# A helical minibinder against a bacterial DUF3179 protein

The starting design is an 80-residue minibinder that lays its first two helices against a bacterial DUF3179 domain-containing protein. All the structures and binding effects described here come from computation, not from experiment.

Target: MSVATLAAMSSVPELLRRFQARCLPSPATEGRGSVFEQRGEIRLKPDSSWMPFWAEQWMAADRVAFCWHARVKMAPLVTGVVEDAFDGEHGRLDAKIWGVFPIAHGRGLEVDRGEAQRYLAEIPWNPAAISDNPDLHFGEGSDGPIRVFYRDAETYVDLRFDDEGDIVGVFSRSRTRDGERLPWEGVFGGYADMGGVRVPTHAEVSWHLPTGPFCYWRAALTRFAWRS

Starting design: HETALELIARFPATLSVFFANDNRTEDEHKEMGDFALDFADALAKFAQAEDAGDKEGMKKYLSKAKRIADDFQQFVKENN

The two are predicted to dock like this:
């Protein structure tokens, strides 16, 4: 499917327009993006311990870009700092242990696609992007799930709605984990007003492994702000 | 018989030796990262066992952390 064909499919579906209107009581066409803080837990393997984390994230409303920065308690006296980001072209994952030793340095085309997919999945924390980001393209349809693309047909997520019109789930059949493409799923809940915007205050993310679902990330929003 | 605190002191020293060599390959960086993550997980499980009063678990995960630290030292030696 060509870029031109994807662009022709990019008109904003009614469900997404209604979702944006539910989240933003006034037009947010002046929006720069959202900034928020999270407290949660992450683990890298099904048999690994949950590691508590605190994080902050910025997301642009008018381009596919974000930066997530987290402090992680990996074990008593063992601390980590993690940064996940996408600048519109390139993604990156960087992690340091004890503040100084780089223990991860994720780069390349699969990281680029995965970070772009993360931006698409996190539209519920960046609802102004629905109208303000010209790089987002939408699949046809009036019912959920609704597919959102960035640049090509492989860089997508499917957004799932509940009966009230809230986005409660996100899914892609193909996101890369350690060199392997796997189904990837997020769920959102606990919608509440924070900083004048209605956002989900809880989320969990899972890989669909051959051995079954593996939830590796869960968090609550502790702060949210819309930046104009 | 090393304590958890002695392992936490020794592992960063091995990391310092690893990073002192400017000629590390991408594969060596990946191996080092895996050692660091596995070490941290073993210590987390040791701490959970300690909190639970699980003496068998404490032995198991301290031994695992020590093995990871020893294997990492050997890896750094062999690739230096």
């Amino acid at each position: 499917m060509s870029v031109a064909t994807l662009a022709a499919m990019s008109s904003v579906p009614e469900l997404l327009r209604r979702f944006q209107a539910r989240c933003l009581p006034s037009p947010a066409t002046e929006g720069r993006g959202s900034v928020f803080e999270q407290r949660g837990e992450i683990r890298l393997k099904p048999d690994s311990s949950w590691m508590p984390f605190w994080a902050e994230q910025w997301m642009a409303a008018d381009r596919v870009a974000f930066c997530w920065h987290a402090r992680v308690k990996m074990a008593p006296l063992v601390t980590g700092v993690v940064e996940d980001a996408f600048d519109g072209e390139h993604g990156r994952l960087d992690a340091k242990i004890w503040g100084v030793f780089p223990i991860a340095h994720g780069r390349g085309l699969e990281v680029d696609r995965g970070e772009a997919q993360r931006y698409l999945a996190e539209i519920p924390w960046n609802p102004a992007a629905i109208s303000d980001n010209p790089d987002l393209h939408f699949g046809e349809g009036s019912d959920g799930p609704i597919r959102v693309f960035y640049r090509d047909a492989e860089t997508y997520v499917d957004l799932r709605f509940d009966d009230e019109g809230d986005i409660v789930g996100v899914f892609s059949r193909s996101r890369t984990r350690d060199g392997e493409r796997l189904p990837w799923e997020g769920v959102f809940g606990g919608y509440a007003d924070m900083g004048g915007v209605r956002v989900p205050t809880h989320a969990e993310v899972s890989w669909h492994l051959p051995t079954g679902p593996f939830c590796y990330w869960r968090a609550a929003l502790t702060r949210f702000a819309w930046r104009s | 018989h090393e304590t958890a605190l002695e392992l936490i002191a020794r592992f960063p020293a091995t990391l310092s030796v690893f990073f002192a060599n400017d000629n590390r390959t991408e594969d060596e960086h990946k191996e080092m990262g895996d050692f660091a993550l596995d070490f941290a997980d073993a210590l987390a499980k040791f701490a959970q066992a300690e909190d639970a009063g699980d003496k068998e678990g404490m032995k198991k995960y301290l031994s695992k952390a020590k093995r990871i630290a020893d294997d990492f030292q050997q890896f750094v030696k062999e690739n230096n």

The binder's first helix rests on the target's L77, W98, F101 and P102. The second runs from the target's I103 past M74, A75 and P76, and makes polar contacts with the loop spanning K45 to S49. Each new design is built on, and compared with, the best one so far, which we call the baseline.

## The second helix and the target's loops

The first replacement is L43→V, at a binder leucine that only grazes the target's A75 and V78. It is computed to be unfavorable. The valine does settle against A75, so the contacts don't explain the result, though its β-branched side chain may sit less comfortably in a helix. The starting design remains the baseline.

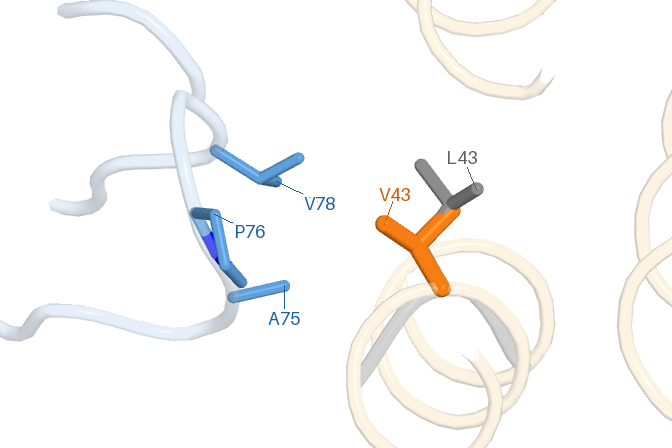
The binder's L43→V beside the target's A75, P76 and V78, with the old side chain in gray, the new one in orange and target residues in blue. These views use one predicted model apiece and draw its polar contacts as dashes; the discussion ignores those that don't recur across predictions.

L37→G removes a side chain that lies against the target's L44 and I103. This is predicted to be severely damaging, and the binder no longer has a reliable placement on the target. Glycine probably leaves a gap between those hydrophobic residues while also loosening the helix. L37 stays.

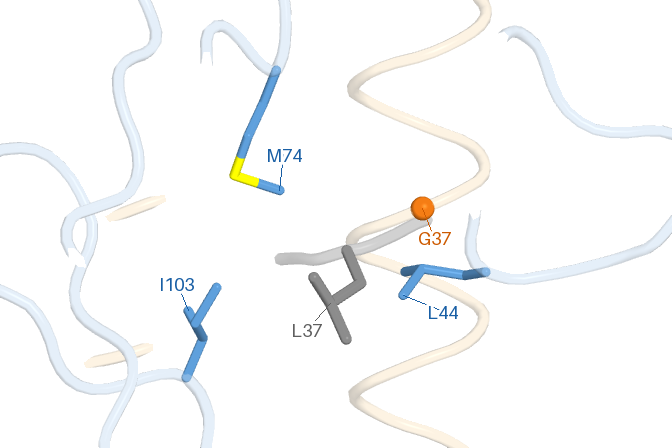
L37→G, with the target's L44, M74 and I103.

One turn along, the binder's D41 touches the target's S48 and hydrogen-bonds to the backbone of S49. D41→G is expected to hurt badly. No dependable complex emerges, presumably because glycine has no side chain with which to hold that loop, and the replacement is dropped.

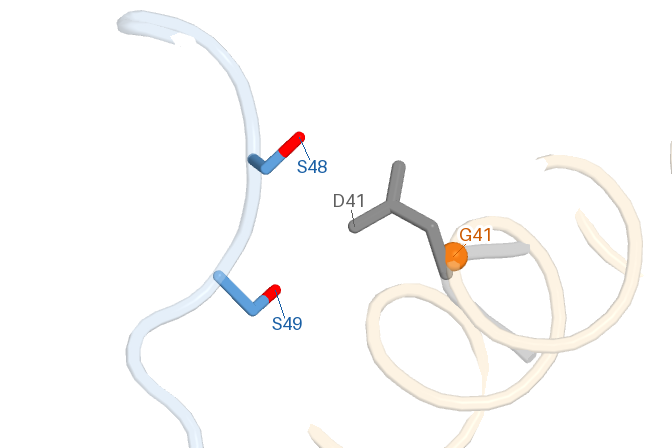
D41→G laid onto the earlier design's pose, beside the target's S48 and S49.

D38→M replaces the aspartate that forms a salt bridge with the target's K45. The change is computed to be strongly unfavorable, leaving the binding mode uncertain. Methionine cannot pair with the lysine's positive charge, which suggests that this pairing helps position the helix. D38 is kept.

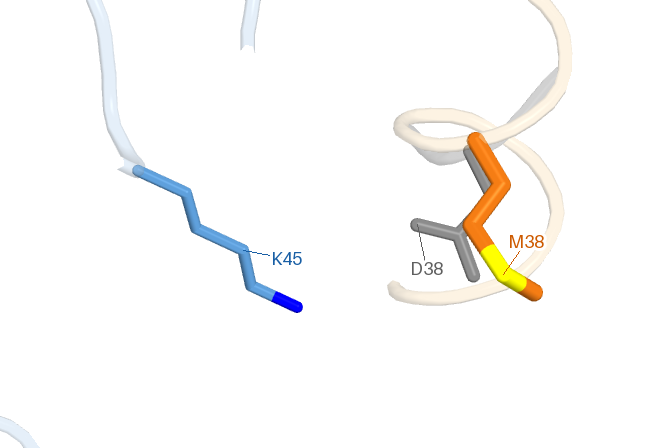
D38→M, with the target's K45.

D41→N returns to the aspartate at the target's S48 and S49, exchanging its carboxylate for an amide of nearly the same shape. It is predicted to be very damaging, and the model cannot settle on a docked arrangement. Taken with the glycine result, this points to the carboxylate itself, likely a better acceptor for a backbone NH than a neutral amide. The baseline is unchanged.

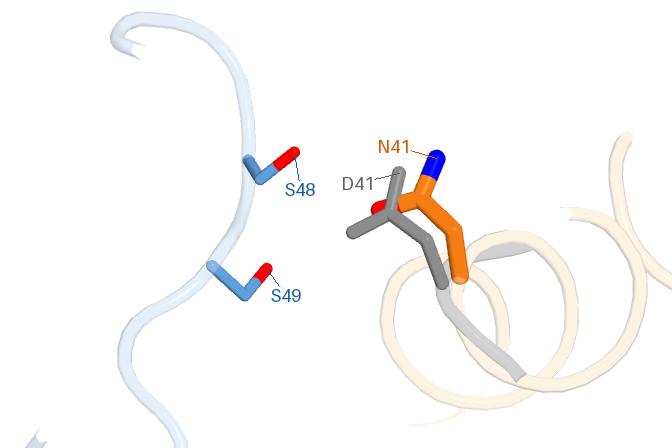
D41→N, with the target's S48 and S49.

## Both helices and the stretch from W98 to I103

The next design combines P12→W, A40→W and A47→V. In the baseline, P12 lies on the target's W98 and F101, A40 on M74, and A47 on P76. Together the replacements are expected to hurt greatly, and no trustworthy complex results. All three add bulk, so crowding is plausible, but we cannot assign it to any one position. None is carried forward.

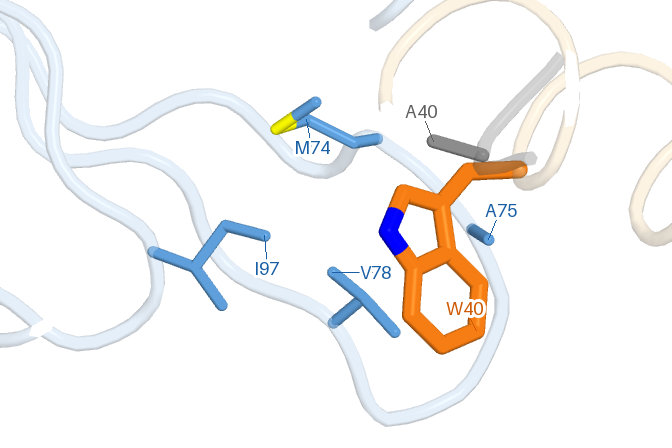
A40→W, with the target's M74, A75, V78 and I97.

On the first helix, F19→L replaces a ring that rests on the target's F101 and P102. The replacement is computed to be highly unfavorable. Leucine reaches the same residues, so the difference may lie in the quality of the fit: a flat aromatic ring can cover phenylalanine and proline more fully than a smaller, branched side chain. F19 stays.

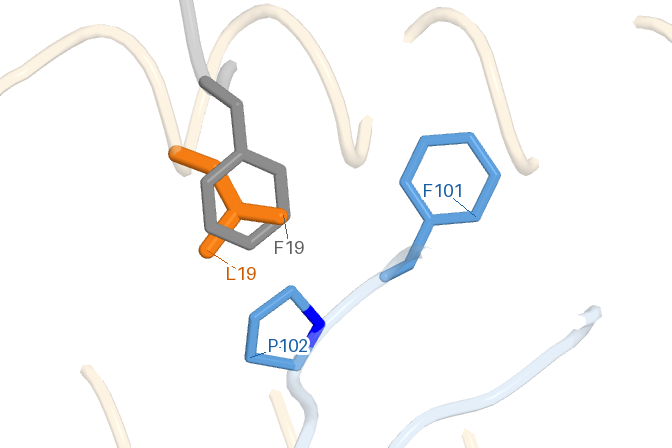
F19→L, with the target's F101 and P102.

G33→S adds a small polar side chain where the binder's glycine only brushes the target's I103. This is predicted to be advantageous. The serine lies against I103 and hydrogen-bonds to its backbone, while the binder's A36 and L37 lose their contacts with that residue. The new bond probably outweighs the lost packing, and removing a glycine may also steady the helix. This design becomes the baseline.

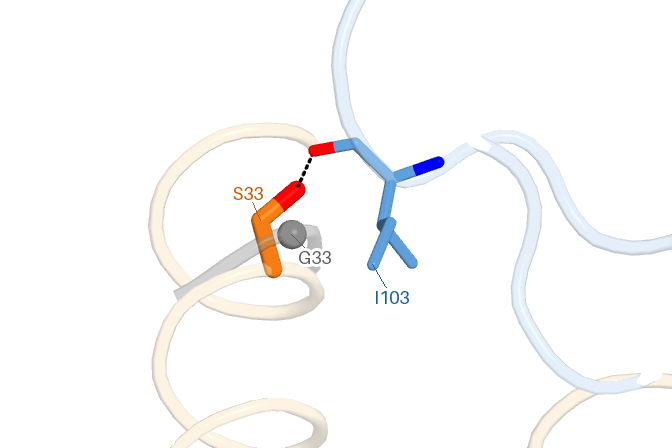
G33→S, with the target's I103.

The binder's L15 sits against the target's W98 and F101, and L15→I swaps it for its isomer. That is expected to hurt severely, with no convincing placement of the binder. Isoleucine is similarly hydrophobic but branches closer to the backbone, so this spot appears to be selective about shape. The leucine is retained.

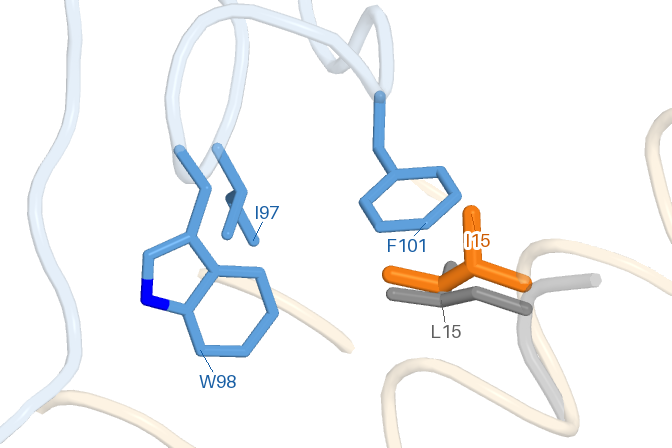
L15→I, with the target's I97, W98 and F101.

L15→N puts an amide in place of the same leucine on the target's W98 and F101. It is computed to be very unfavorable, and the docking is again uncertain. Asparagine branches where leucine does but is polar, so the two results together suggest a need for both leucine's shape and its hydrophobicity. The baseline stands.

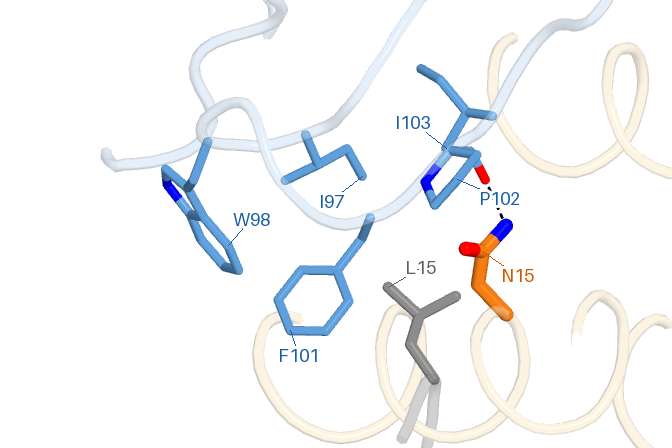
L15→N, with the target's I97, W98, F101, P102 and I103.

## The surface around M74, V78 and W98

A40→P introduces proline into the second helix, where alanine touches the target's M74. The replacement is predicted to be advantageous. P40 contacts both M74 and V78, and the packing shifts around it: the binder's F11 gains the target's V78 and I97, and A36 regains I103. Meanwhile L15 loses W98, and S33 keeps its hydrogen bond to I103 but no longer packs against it.

Proline usually disrupts a helix. Here its compact ring may fill a shallow hydrophobic hollow, or a small bend may seat the helices better. This design is the new baseline.

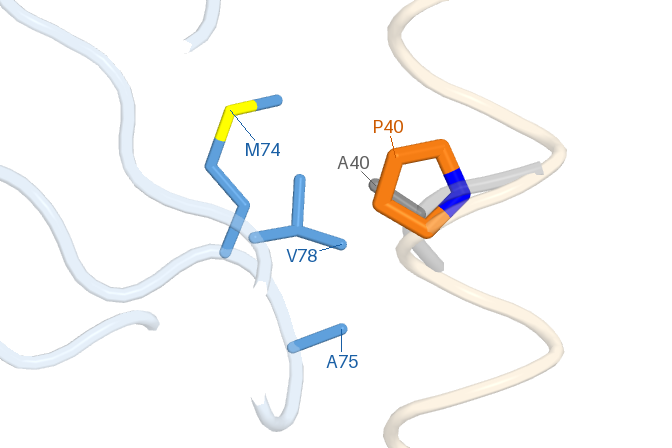
A40→P, with the target's M74, A75 and V78.

P12→R, E31→T and L43→V come as a set. The binder's P12 rests on the target's W98 and F101, E31 has no consistent target contact, and L43 now just skims A75 and P76. The combination is computed to be strongly favorable and becomes the baseline.

R12 lies on W98 and F101, V43 meets A75, and T31 makes no lasting contact. The first helix also redistributes its packing: I8 gains the target's V78 and W98, L15 recovers W98, and F11 loses V78, I97 and W98. Arginine could suit the aromatic rings through its long aliphatic stem and a cation–π interaction, but this design alone cannot apportion the credit. L43→V was unfavorable by itself in the starting design, so it may either depend on context or simply be carried along.

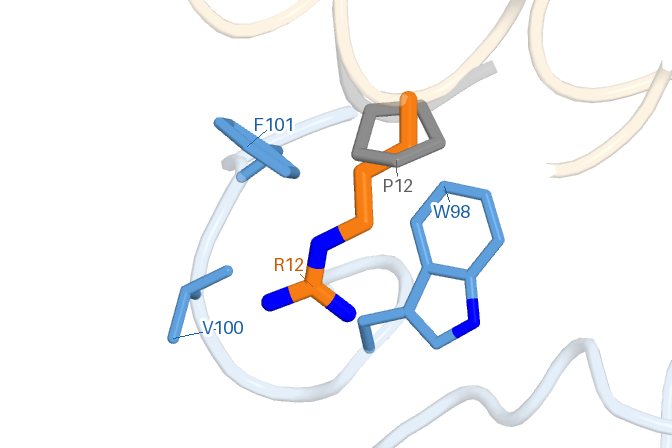
P12→R, with the target's W98, V100 and F101.

Another design makes I8→L, P40→R and D41→G. The binder's I8 touches the target's L77, V78 and W98, P40 touches M74 and V78, and D41 holds S48 and the S49 backbone. The set is expected to hurt badly, and the binder finds no reliable position. D41→G was very damaging alone and could be enough to account for this, so we learn little about the other replacements. All are discarded.

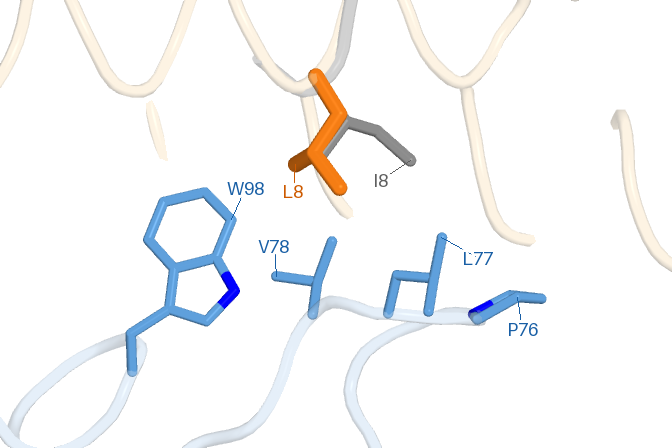
I8→L laid onto the earlier design's pose, with the target's P76, L77, V78 and W98.

R12→L, S16→N and P40→F replace the arginine on the target's W98 and F101, a serine at the fringe of F101, and the proline on M74 and V78. This design is predicted to be severely damaging.

L12 and N16 contact much what their predecessors did, and F40 extends to the target's I97 as well. The binder's K30 newly touches the target's D178 and hydrogen-bonds to its backbone, but I8 loses L77, V78 and W98. The larger ring may lever the first helix away, or the missing arginine may matter more; the effects cannot be separated. The baseline holds.

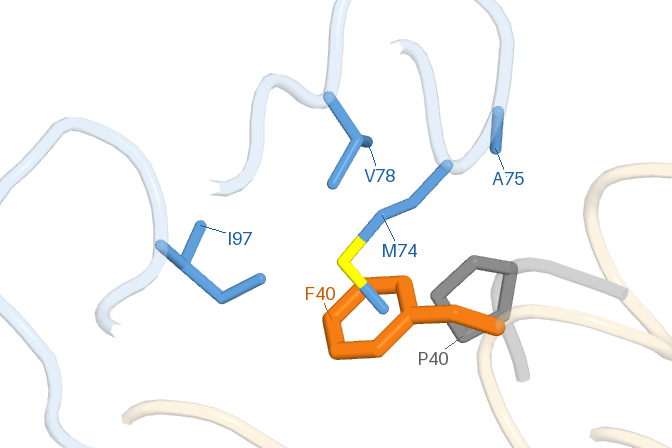
P40→F, with the target's M74, A75, V78 and I97.

R12→P restores the original proline in place of the arginine on the target's W98 and F101. The reversal is computed to be strongly unfavorable. Proline still touches both rings, but the binder's L15 loses W98. This isolates position 12 and shows that arginine matters to the prediction in this background, perhaps through its interaction with the rings, a more regular first helix, or both. R12 is kept.

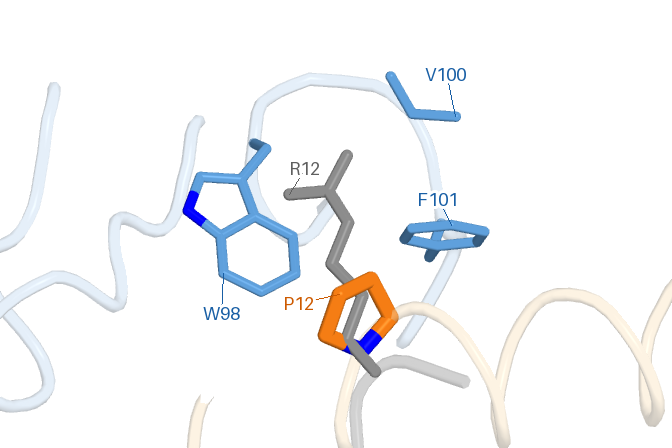
R12→P, with the target's W98, V100 and F101.

## The interface as a whole

The best design carries P12→R, E31→T, G33→S, A40→P and L43→V. It is computed to be far more favorable than the start, and its interface is modelled with confidence.

Final design: HETALELIARFRATLSVFFANDNRTEDEHKTMSDFALDFPDAVAKFAQAEDAGDKEGMKKYLSKAKRIADDFQQFVKENN

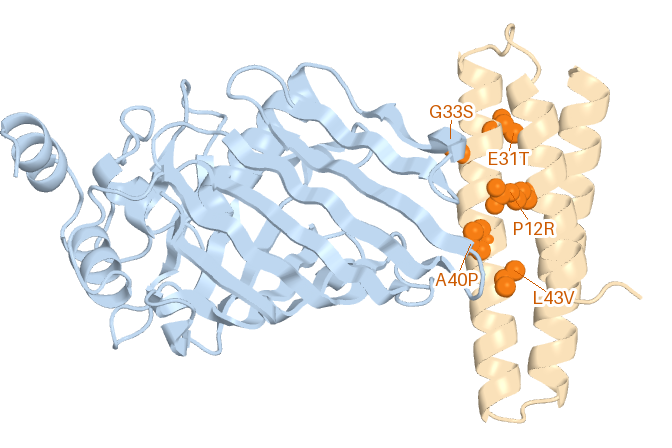
The final complex, with the target in pale blue, the binder in pale orange and the side chains that differ from the start as orange spheres.

Against the target's W98, F101 and P102, the predictions favor a binder with arginine at 12, leucine at 15 and phenylalanine at 19, with I8 extending the packing to L77 and V78. On the second helix they favor serine at 33 for the target's I103 backbone, leucine at 37 against L44, and a compact proline at 40 over M74 and V78. The target's polar loop is best met by aspartates at 38 and 41, which engage its K45 and the S49 backbone. Neither T31 nor V43 has a demonstrated benefit of its own.

The predictions argue against neutralizing either aspartate, stripping the side chain from 37, or returning proline to 12. Even the conservative exchanges at 15 and 19 fare poorly. Large side chains at 40 also deserve caution, although they appear only alongside other replacements.